# Replacements in an antibody Fv directed at a DUF3310 domain-containing protein

The binder covers a mostly helical surface of a DUF3310 domain-containing protein, where aliphatic and aromatic side chains lie beside tyrosine hydroxyls, several lysines and a short loop. It is an antibody Fv, and its heavy chain supplies most of the starting interface. Structures and outcomes alike come from a model that predicts and rates the interface, not from measurement.

Target sequence: MEKEDDSSPIDPKHYSQWKIEPITFIMENDLGFCEGNIIKYIMRWQMKNGITDLKKARQYIDFIIKKEEEQG

Starting design: VH: QVQLQESGPGLVKPSETLSLTCSVSGASINDGQLIWIRQPAGKGLEWIGRFVYDEGLNYNPSLRSRVTMSVDTSKNQFSLKLTSVTAADTAVYYCARTGENKGLAIVLEYWGQGTLVTVSS VL: DIQMTQSPATLSASVGDRVSITCRASQSILNFLAWYQQKPGKAPKLLIYKASTLQSGVPSRFSGSGSGSEFTLTISSLQPDDFAIYYCQQNYDISVTFGQGTKVEIK

Structure prediction before any mutation:
């Protein structure tokens, strides 16, 4: 558990928010579930679970591709 | 069209295990979210647990000690077991799925018809 | 858990009436609120999501409003098909919780 903080007057590691939150973008544009998750994981991977999040995003891309290929 | 159908025994004895299966057609269980929800007669709706591909299974904390769910992706099925049942578990049990183009929110566009499970001696 | 409270519990009205149902959340849920209609013996049916967006196929007499912690479902001119129980549901987090329901019945 890492605690940096505090209260430094200016702390660029204070990662509480994006200028446009991923969920706001996803919901306001009525994105599909897979597309929304791709964006969620692409925007957060460096701040959270690293490559694991990238692998999750890739899997959601594959779900979209599979669905489209099966529908012809 | 997406269709959900619950199946399983309608009568379960007290202290035994309630077991239900939701069969999904018209959509994959991996590209949306699936929820088990129950409703006692004349009462409101209570979620039991949900499945989402990247997070797996999540359970309502109030039921977690008695609930086990499983997913069979090859059969496109989502199953529920609830152990140590009592009369308080008598309810209509629904399987529900999120809709298309609703982002990541759990907006339940598709519901099965529900199956009544009665817990009685 | 986010608690959802509906009012009134029961609403008696006549065909043609304008009716409103309120749903309050125990914390801000932004616009992550859905409304469902349930008729006897049937599963709930989605009416509104994102607080105010009408689901496809739902009559335009249904509308939703509100954000944050207070939300309203309005039926502008009640029809015989609208006598049912209505539920709000927060989808702000994974703890899918519903209001206790509002029964709309014939006066």
């Amino acid at each position: 558990m890492e605690k940096e903080d505090d209260s430094s007057p200016i702390d660029p590691k204070h990662y509480s928010q994006w200028k446009i939150e991923p969920i706001t973008f996803i919901m306001e544009n009525d994105l599909g579930f897979c597309e929304g998750n791709i964006i969620k994981y692409i925007m957060r991977w460096q701040m959270k679970n690293g490559i694991t999040d990238l692998k999750k995003a890739r899997q959601y891309i594959d779900f979209i591709i599979k669905k489209e290929e099966e529908q012809g | 069209q997406v269709q959900l159908q619950e199946s399983g025994p309608g009568l379960v004895k007290p202290s035994e295990t309630l077991s239900l299966t939701c069969s999904v057609s018209g959509a994959s269980i991996n590209d949306g979210q699936l929820i088990w929800i129950r409703q006692p007669a004349g009462k409101g709706l209570e979620w039991i647990g949900r499945f989402v591909y990247d997070e797996g299974l999540n359970y309502n904390p109030s039921l977690r000690s008695r609930v086990t769910m499983s997913v069979d992706t090859s059969k496109n099925q989502f199953s529920l077991k609830l152990t140590s049942v009592t009369a308080a578990d008598t309810a209509v049990y629904y399987c529900a799925r999120t809709g298309e183009n609703k982002g990541l929110a759990i907006v339940l566009e598709y519901w099965g018809q529900g199956t009544l499970v009665t817990v009685s001696s | 858990d986010i608690q959802m409270t509906q009012s009134p519990a029961t609403l008696s009205a006549s065909v043609g009436d304008r009716v409103s149902i309120t749903c309050r959340a125990s914390q801000s849920i932004l616009n992550f609120l859905a409304w469902y209609q349930q008729k006897p013996g049937k599963a709930p049916k989605l009416l509104i999501y994102k607080a105010s967006t009408l689901q496809s196929g739902v009559p335009s007499r249904f509308s939703g409003s509100g954000s944050g912690s207070e939300f309203t479902l309005t039926i502008s001119s009640l029809q015989p098909d609208d006598f049912a129980i209505y539920y709000c549901q927060q989808n702000y987090d994974i703890s899918v919780t519903f209001g206790q329901g509002t029964k709309v019945e014939i006066k």

Numbering is sequential along each chain. Binder residues are labelled heavy-chain or light-chain, and unlabelled residues belong to the target. Each mutant is compared with the template, the best design up to that point.

## Heavy-chain p.Asp31Thr and p.Asp54Ser

Heavy-chain Asp31 in CDR-H1 forms a salt bridge with Lys67. Heavy-chain Asp54 in CDR-H2 pairs with Lys40 and hydrogen-bonds to Tyr41 and Tyr60. The mutant ranks higher and becomes the template.

The threonine packs against Cys34 and Phe63. The serine keeps the tyrosine bonds and adds a backbone hydrogen bond with Tyr60, while heavy-chain Glu55 gains a bond to Tyr41. These gains may offset the lost salt bridges, though neither replacement is tested alone.

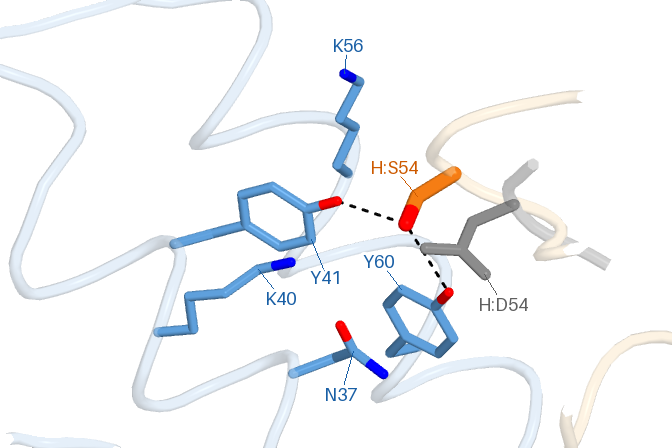
Heavy-chain p.Asp54Ser near Lys40, Tyr41, Lys56 and Tyr60, with the old side chain gray, the new one orange and target residues blue. The close-ups each come from a single predicted structure, whose polar contacts are dashed; the description keeps to bonds found in a majority of the models.

## Heavy-chain p.Leu104Phe

Heavy-chain Leu104 in CDR-H3 nestles among Ile23, Ile26, Phe33, Gly36, Asn37 and Lys40. Phenylalanine here is predicted to be harmful, and leucine stays.

The ring reaches Pro9 but loses Phe33, and the backbone hydrogen bond between heavy-chain Gly103 and Leu31 disappears. Despite contacts gained elsewhere, the larger side chain probably fits poorly enough to displace the loop.

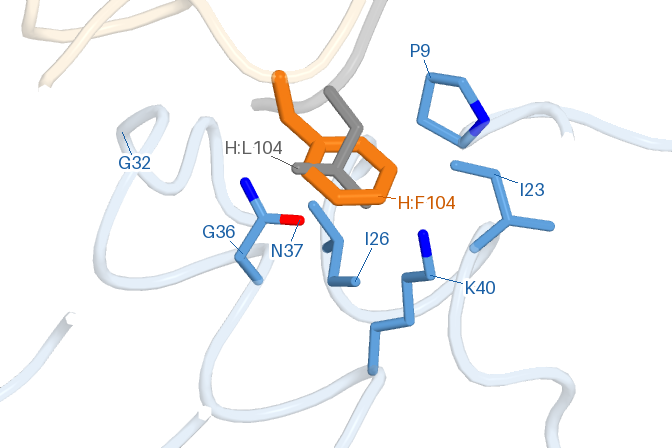
Heavy-chain p.Leu104Phe with Pro9, Ile23, Ile26, Asn37 and Lys40.

## Heavy-chain p.Thr31Asp and p.Asn101Tyr

Heavy-chain Thr31 rests on Cys34 and Phe63, while heavy-chain Asn101 in CDR-H3 grazes the loop of Asp30, Leu31 and Gly32. By the model, this mutant is far less likely to bind, and it is discarded.

The binder cannot be placed with confidence. Since the starting design accommodates the aspartate, suspicion falls on the tyrosine, which may crowd the target loop.

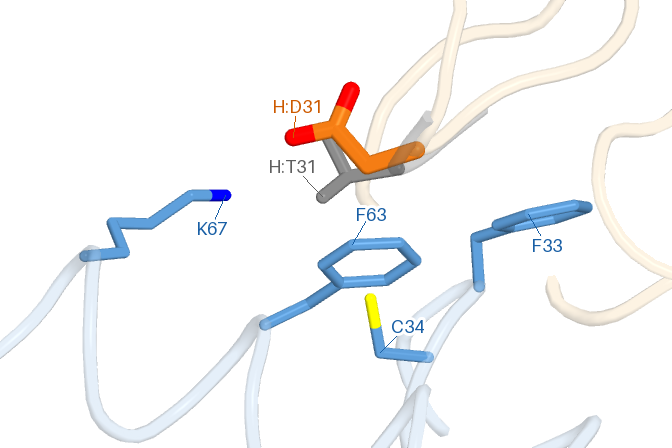
Heavy-chain p.Thr31Asp with Phe33, Cys34, Phe63 and Lys67.

## Heavy-chain p.Glu55Asn and p.Asn101Tyr

Heavy-chain Glu55 in CDR-H2 pairs with Lys40, hydrogen-bonds to Tyr41 and touches Ser7, though it lies near the like-charged Asp5. Heavy-chain Asn101 skims the target loop. The mutant ranks far lower, leaving the template unchanged.

Again no reliable arrangement emerges. The recurring tyrosine is a plausible cause, but removing the charge that pairs with Lys40 could also contribute.

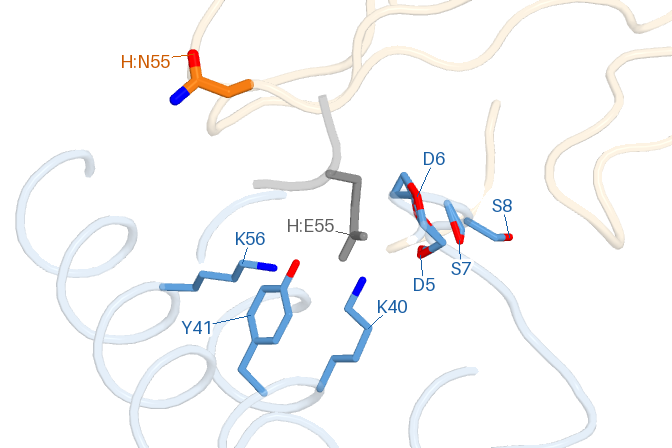
Heavy-chain p.Glu55Asn, laid onto the template's pose, near Asp5, Ser7, Lys40 and Tyr41.

## Heavy-chain p.Glu100Asp and light-chain p.Phe32Tyr

Heavy-chain Glu100 in CDR-H3 makes marginal contact with Lys67, and light-chain Phe32 in CDR-L1 lies against Ile10, Ile23 and Met27. Together the replacements are expected to enhance affinity, and both are carried forward.

The shorter aspartate forms a salt bridge with Lys67, whereas the tyrosine retains only Met27. A better-placed carboxylate may outweigh the reduced packing, but the two effects cannot be separated.

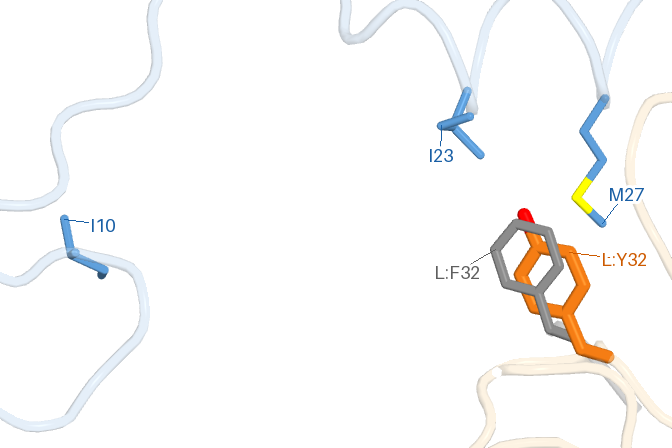
Light-chain p.Phe32Tyr with Ile10, Ile23 and Met27.

## Light-chain p.Asp93Glu

Light-chain Asp93 in CDR-L3 has no persistent contact with the target. Lengthening it to glutamate is predicted to be helpful, and this mutant becomes the template.

The glutamate also finds no steady partner. Light-chain Lys50 in CDR-L2 gains a hydrogen bond to the Met27 backbone, so the effect may be indirect; local contacts do not explain it.

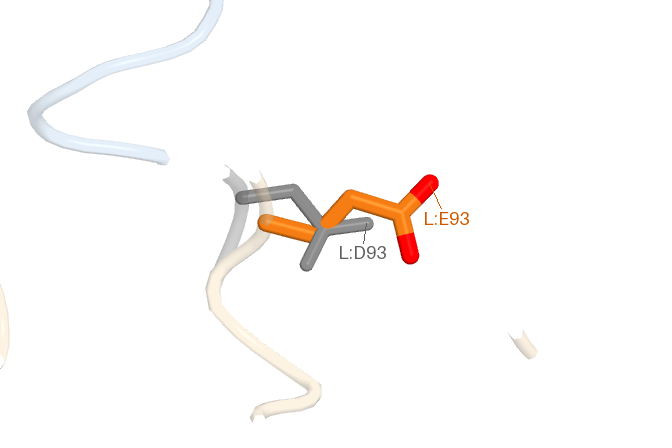
Light-chain p.Asp93Glu, with the old binder laid onto the new pose and no target residue close enough to draw.

## Heavy-chain p.Tyr53Phe and p.Asn101Glu

Heavy-chain Tyr53 in CDR-H2 lies against Gln59 and Phe63, and heavy-chain Asn101 now contacts Asp30. The pair is predicted to destabilize the complex greatly and is dropped.

The phenylalanine keeps the packing and adds Tyr60. The glutamate only brushes the target loop, and light-chain Lys50 loses its hold on Met27. Repulsion between the new acid and Asp30 is a reasonable inference, although loss of the tyrosine hydroxyl may matter too.

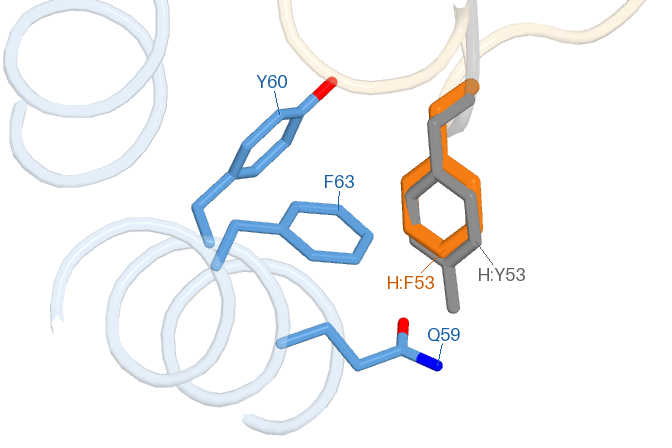
Heavy-chain p.Tyr53Phe with Gln59, Tyr60 and Phe63.

## Heavy-chain p.Ser54Ile and p.Ala105Pro

Heavy-chain Ser54 hydrogen-bonds to Tyr41 and Tyr60 and makes backbone bonds with Lys56 and Tyr60. Heavy-chain Ala105 in CDR-H3 has no stable contact in this template. The mutant ranks far lower and is not kept.

Isoleucine packs along Lys56, Gln59, Tyr60 and Phe63 without those hydrogen bonds, and heavy-chain Glu55 switches from Lys40 to Lys56. Proline touches Ile10 and Met27. The added packing seems a poor substitute for the polar network, and proline may also constrain CDR-H3.

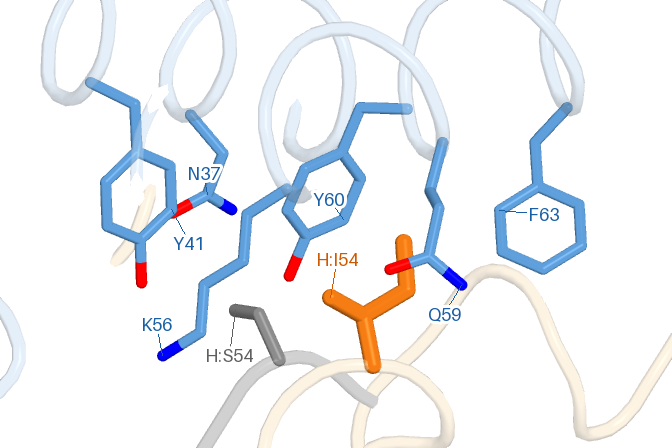
Heavy-chain p.Ser54Ile with Tyr41, Lys56, Gln59, Tyr60 and Phe63.

## Heavy-chain p.Gly32Ala and p.Val52Thr, and light-chain p.Leu30Ser

Heavy-chain Gly32 in CDR-H1 lightly touches Phe33, and heavy-chain Val52 in CDR-H2 grazes Phe33 and Tyr60. Light-chain Leu30 in CDR-L1 has no lasting target contact. The model finds this mutant more likely to bind, and all three replacements enter the template.

Threonine settles against Phe33, and heavy-chain Tyr53 gains Tyr60. The alanine remains marginal and the serine unengaged. Closer packing around the target's aromatic rings may explain the gain, which cannot be assigned to one replacement.

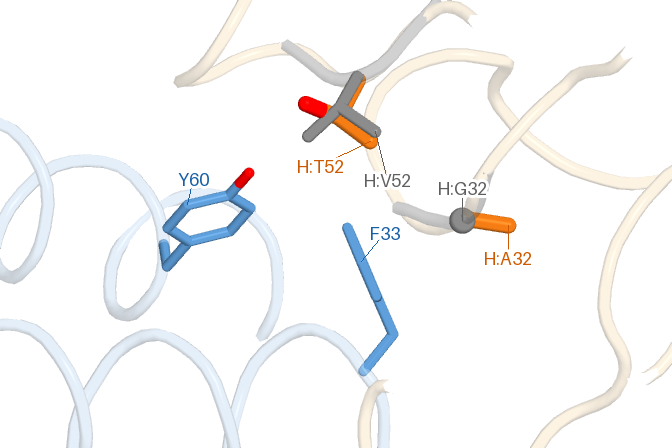
Heavy-chain p.Val52Thr and p.Gly32Ala with Phe33 and Tyr60.

## Heavy-chain p.Asn30Leu and p.Gly103Ala

Heavy-chain Asn30 in CDR-H1 rests on Phe63, and heavy-chain Gly103 bonds backbone to backbone with Leu31. These replacements are expected to reduce affinity, so the template stands.

Both contacts survive, but heavy-chain Leu104 loses Ile23, heavy-chain Ala105 loses Met27, and heavy-chain Glu55 loses its bond to Tyr41. The alanine's methyl group may shift its CDR-H3 neighbours, although the new leucine could share responsibility.

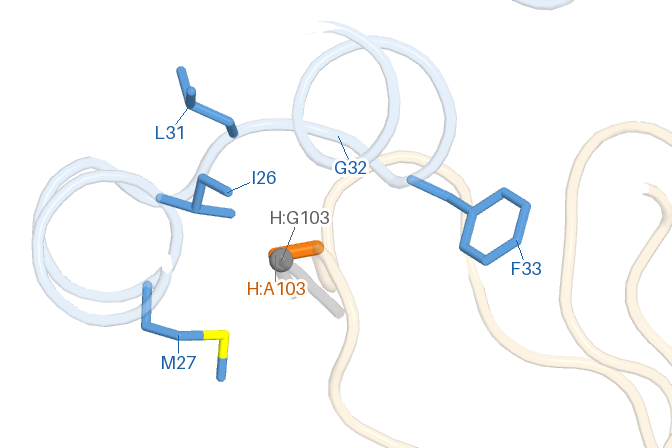
Heavy-chain p.Gly103Ala with Ile26, Met27, Leu31, Gly32 and Phe33.

## Heavy-chain p.Asn30Ser and light-chain p.Glu93Trp

Heavy-chain Asn30 contacts Phe63, while light-chain Glu93 has no regular partner on the target. The combination is predicted to be very harmful and is set aside.

Serine still touches Phe63, and tryptophan reaches Ser8. These contacts do not account for so large a decline.

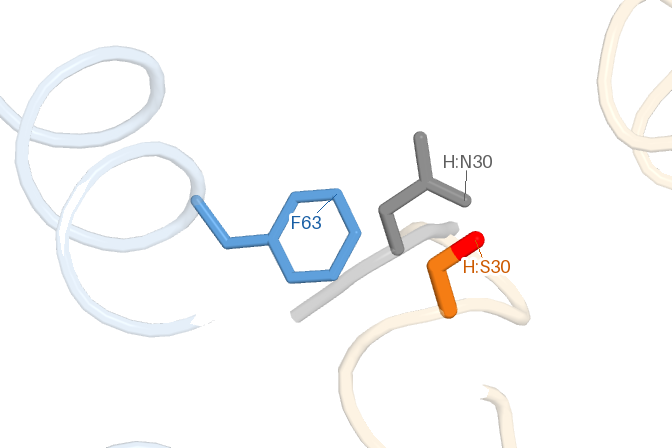
Heavy-chain p.Asn30Ser beside Phe63.

## Heavy-chain p.Tyr53Ile and p.Leu104Arg

Heavy-chain Tyr53 covers Gln59, Tyr60 and Phe63, and heavy-chain Leu104 occupies the site around Ile23, Ile26 and Phe33. The mutant is much less likely to bind, by the model, and neither replacement is retained.

No dependable placement is found. Arginine would bring positive charge into a largely nonpolar site beside Lys40, and isoleucine lacks the broad aromatic face, so both packing regions may suffer.

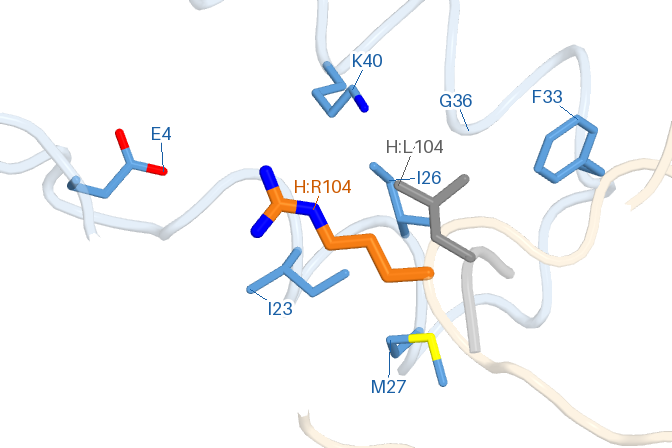
Heavy-chain p.Leu104Arg, laid onto the template's pose, with Ile23, Ile26, Phe33 and Lys40.

## Heavy-chain p.Asn101Arg and p.Leu104Lys

Heavy-chain Asn101 sits at the edge of the target loop, and heavy-chain Leu104 fills its largely nonpolar site. Making both basic is predicted to destabilize the complex severely, and the template is kept.

The binder shifts: lysine makes no consistent contact, and arginine merely brushes Gly32. Heavy-chain Ala105 moves from Met27 to Phe33, and the backbone bond to Leu31 is lost. The cost of burying a charge may drive this rearrangement, though the arginine's share is unknown.

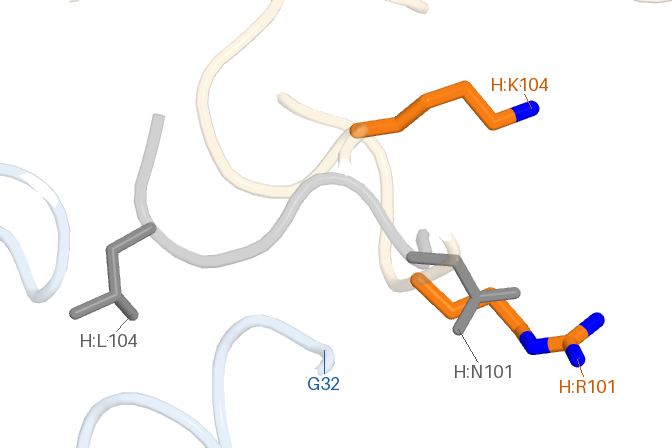
Heavy-chain p.Leu104Lys and p.Asn101Arg with Gly32, the old binder laid onto the new pose.

## Heavy-chain p.Leu104Phe and p.Ala105Ile

Heavy-chain Leu104 counts Phe33 among its partners, and the adjacent heavy-chain Ala105 touches Met27. With both enlarged, the mutant ranks lower and is not adopted.

Isoleucine keeps Met27, and heavy-chain Asp100 gains a backbone bond with Phe33. As with phenylalanine alone, however, the ring misses Phe33 and the backbone bond to Leu31 disappears, again suggesting a mismatch in shape.

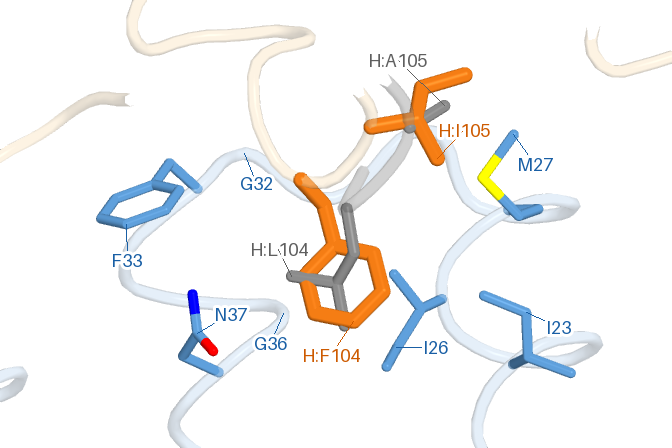
Heavy-chain p.Leu104Phe and p.Ala105Ile with Ile23, Ile26, Met27 and Phe33.

## Heavy-chain p.Ser54Asp and p.Lys102Met

Heavy-chain Ser54 hydrogen-bonds to Tyr41 and Tyr60, while heavy-chain Lys102 in CDR-H3 skirts Met27, Asp30 and Leu31. The replacements are predicted to be harmless but bring no clear gain, so the template remains.

Aspartate keeps the tyrosine bonds and regains the Lys40 salt bridge, giving up the backbone bond with Tyr60. Methionine stays peripheral. Either small polar residue appears to suit heavy-chain position 54, unless the methionine masks a difference.

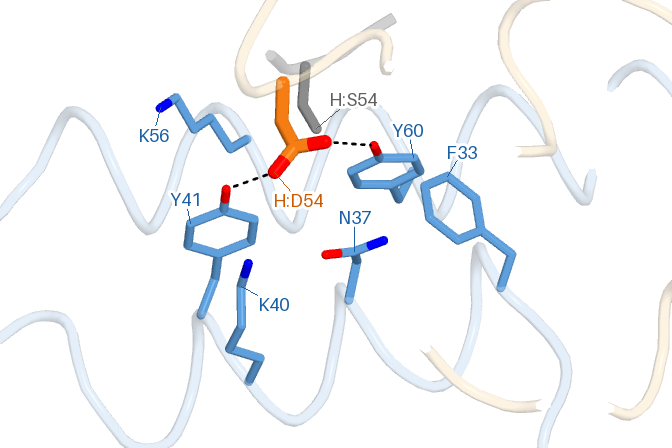
Heavy-chain p.Ser54Asp with Lys40, Tyr41, Lys56 and Tyr60.

## The resulting design and the target's preferences

The best design carries heavy-chain p.Asp31Thr, p.Gly32Ala, p.Val52Thr, p.Asp54Ser and p.Glu100Asp, with light-chain p.Leu30Ser, p.Phe32Tyr and p.Asp93Glu. It ranks far higher than the starting design, and its interface is predicted with confidence.

Final design: VH: QVQLQESGPGLVKPSETLSLTCSVSGASINTAQLIWIRQPAGKGLEWIGRFTYSEGLNYNPSLRSRVTMSVDTSKNQFSLKLTSVTAADTAVYYCARTGDNKGLAIVLEYWGQGTLVTVSS VL: DIQMTQSPATLSASVGDRVSITCRASQSISNYLAWYQQKPGKAPKLLIYKASTLQSGVPSRFSGSGSGSEFTLTISSLQPDDFAIYYCQQNYEISVTFGQGTKVEIK

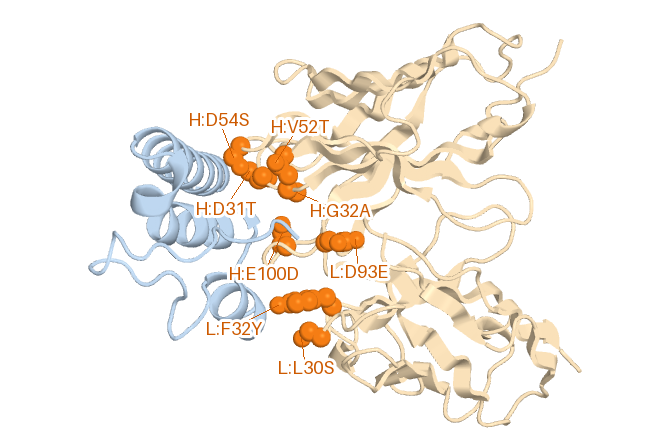
The whole final complex, with the target pale blue, the binder pale orange and side chains that differ from the start as orange spheres.

In CDR-H3, the predictions favor a medium-sized aliphatic side chain, heavy-chain Leu104, among Ile23, Ile26 and Phe33. Small residues flank it: heavy-chain Gly103 bonds to the Leu31 backbone, and heavy-chain Ala105 touches Met27. Light-chain Tyr32 and Lys50 also cover Met27, and the lysine pairs with Asp30.

Around Phe33, Cys34 and Phe63, they favor packing by the aromatic heavy-chain Tyr53 and the uncharged heavy-chain Asn30, Thr31, Gln33 and Thr52. Near Tyr41, Tyr60 and Lys40, they favor a small hydrogen-bonding residue at heavy-chain position 54 beside the acidic heavy-chain Glu55.

They disfavor phenylalanine at heavy-chain position 104. On the less direct evidence of combined replacements, they also disfavor positive charge there, bulky or charged substitutes for heavy-chain Asn101, isoleucine at heavy-chain position 54, and enlargement of heavy-chain Gly103.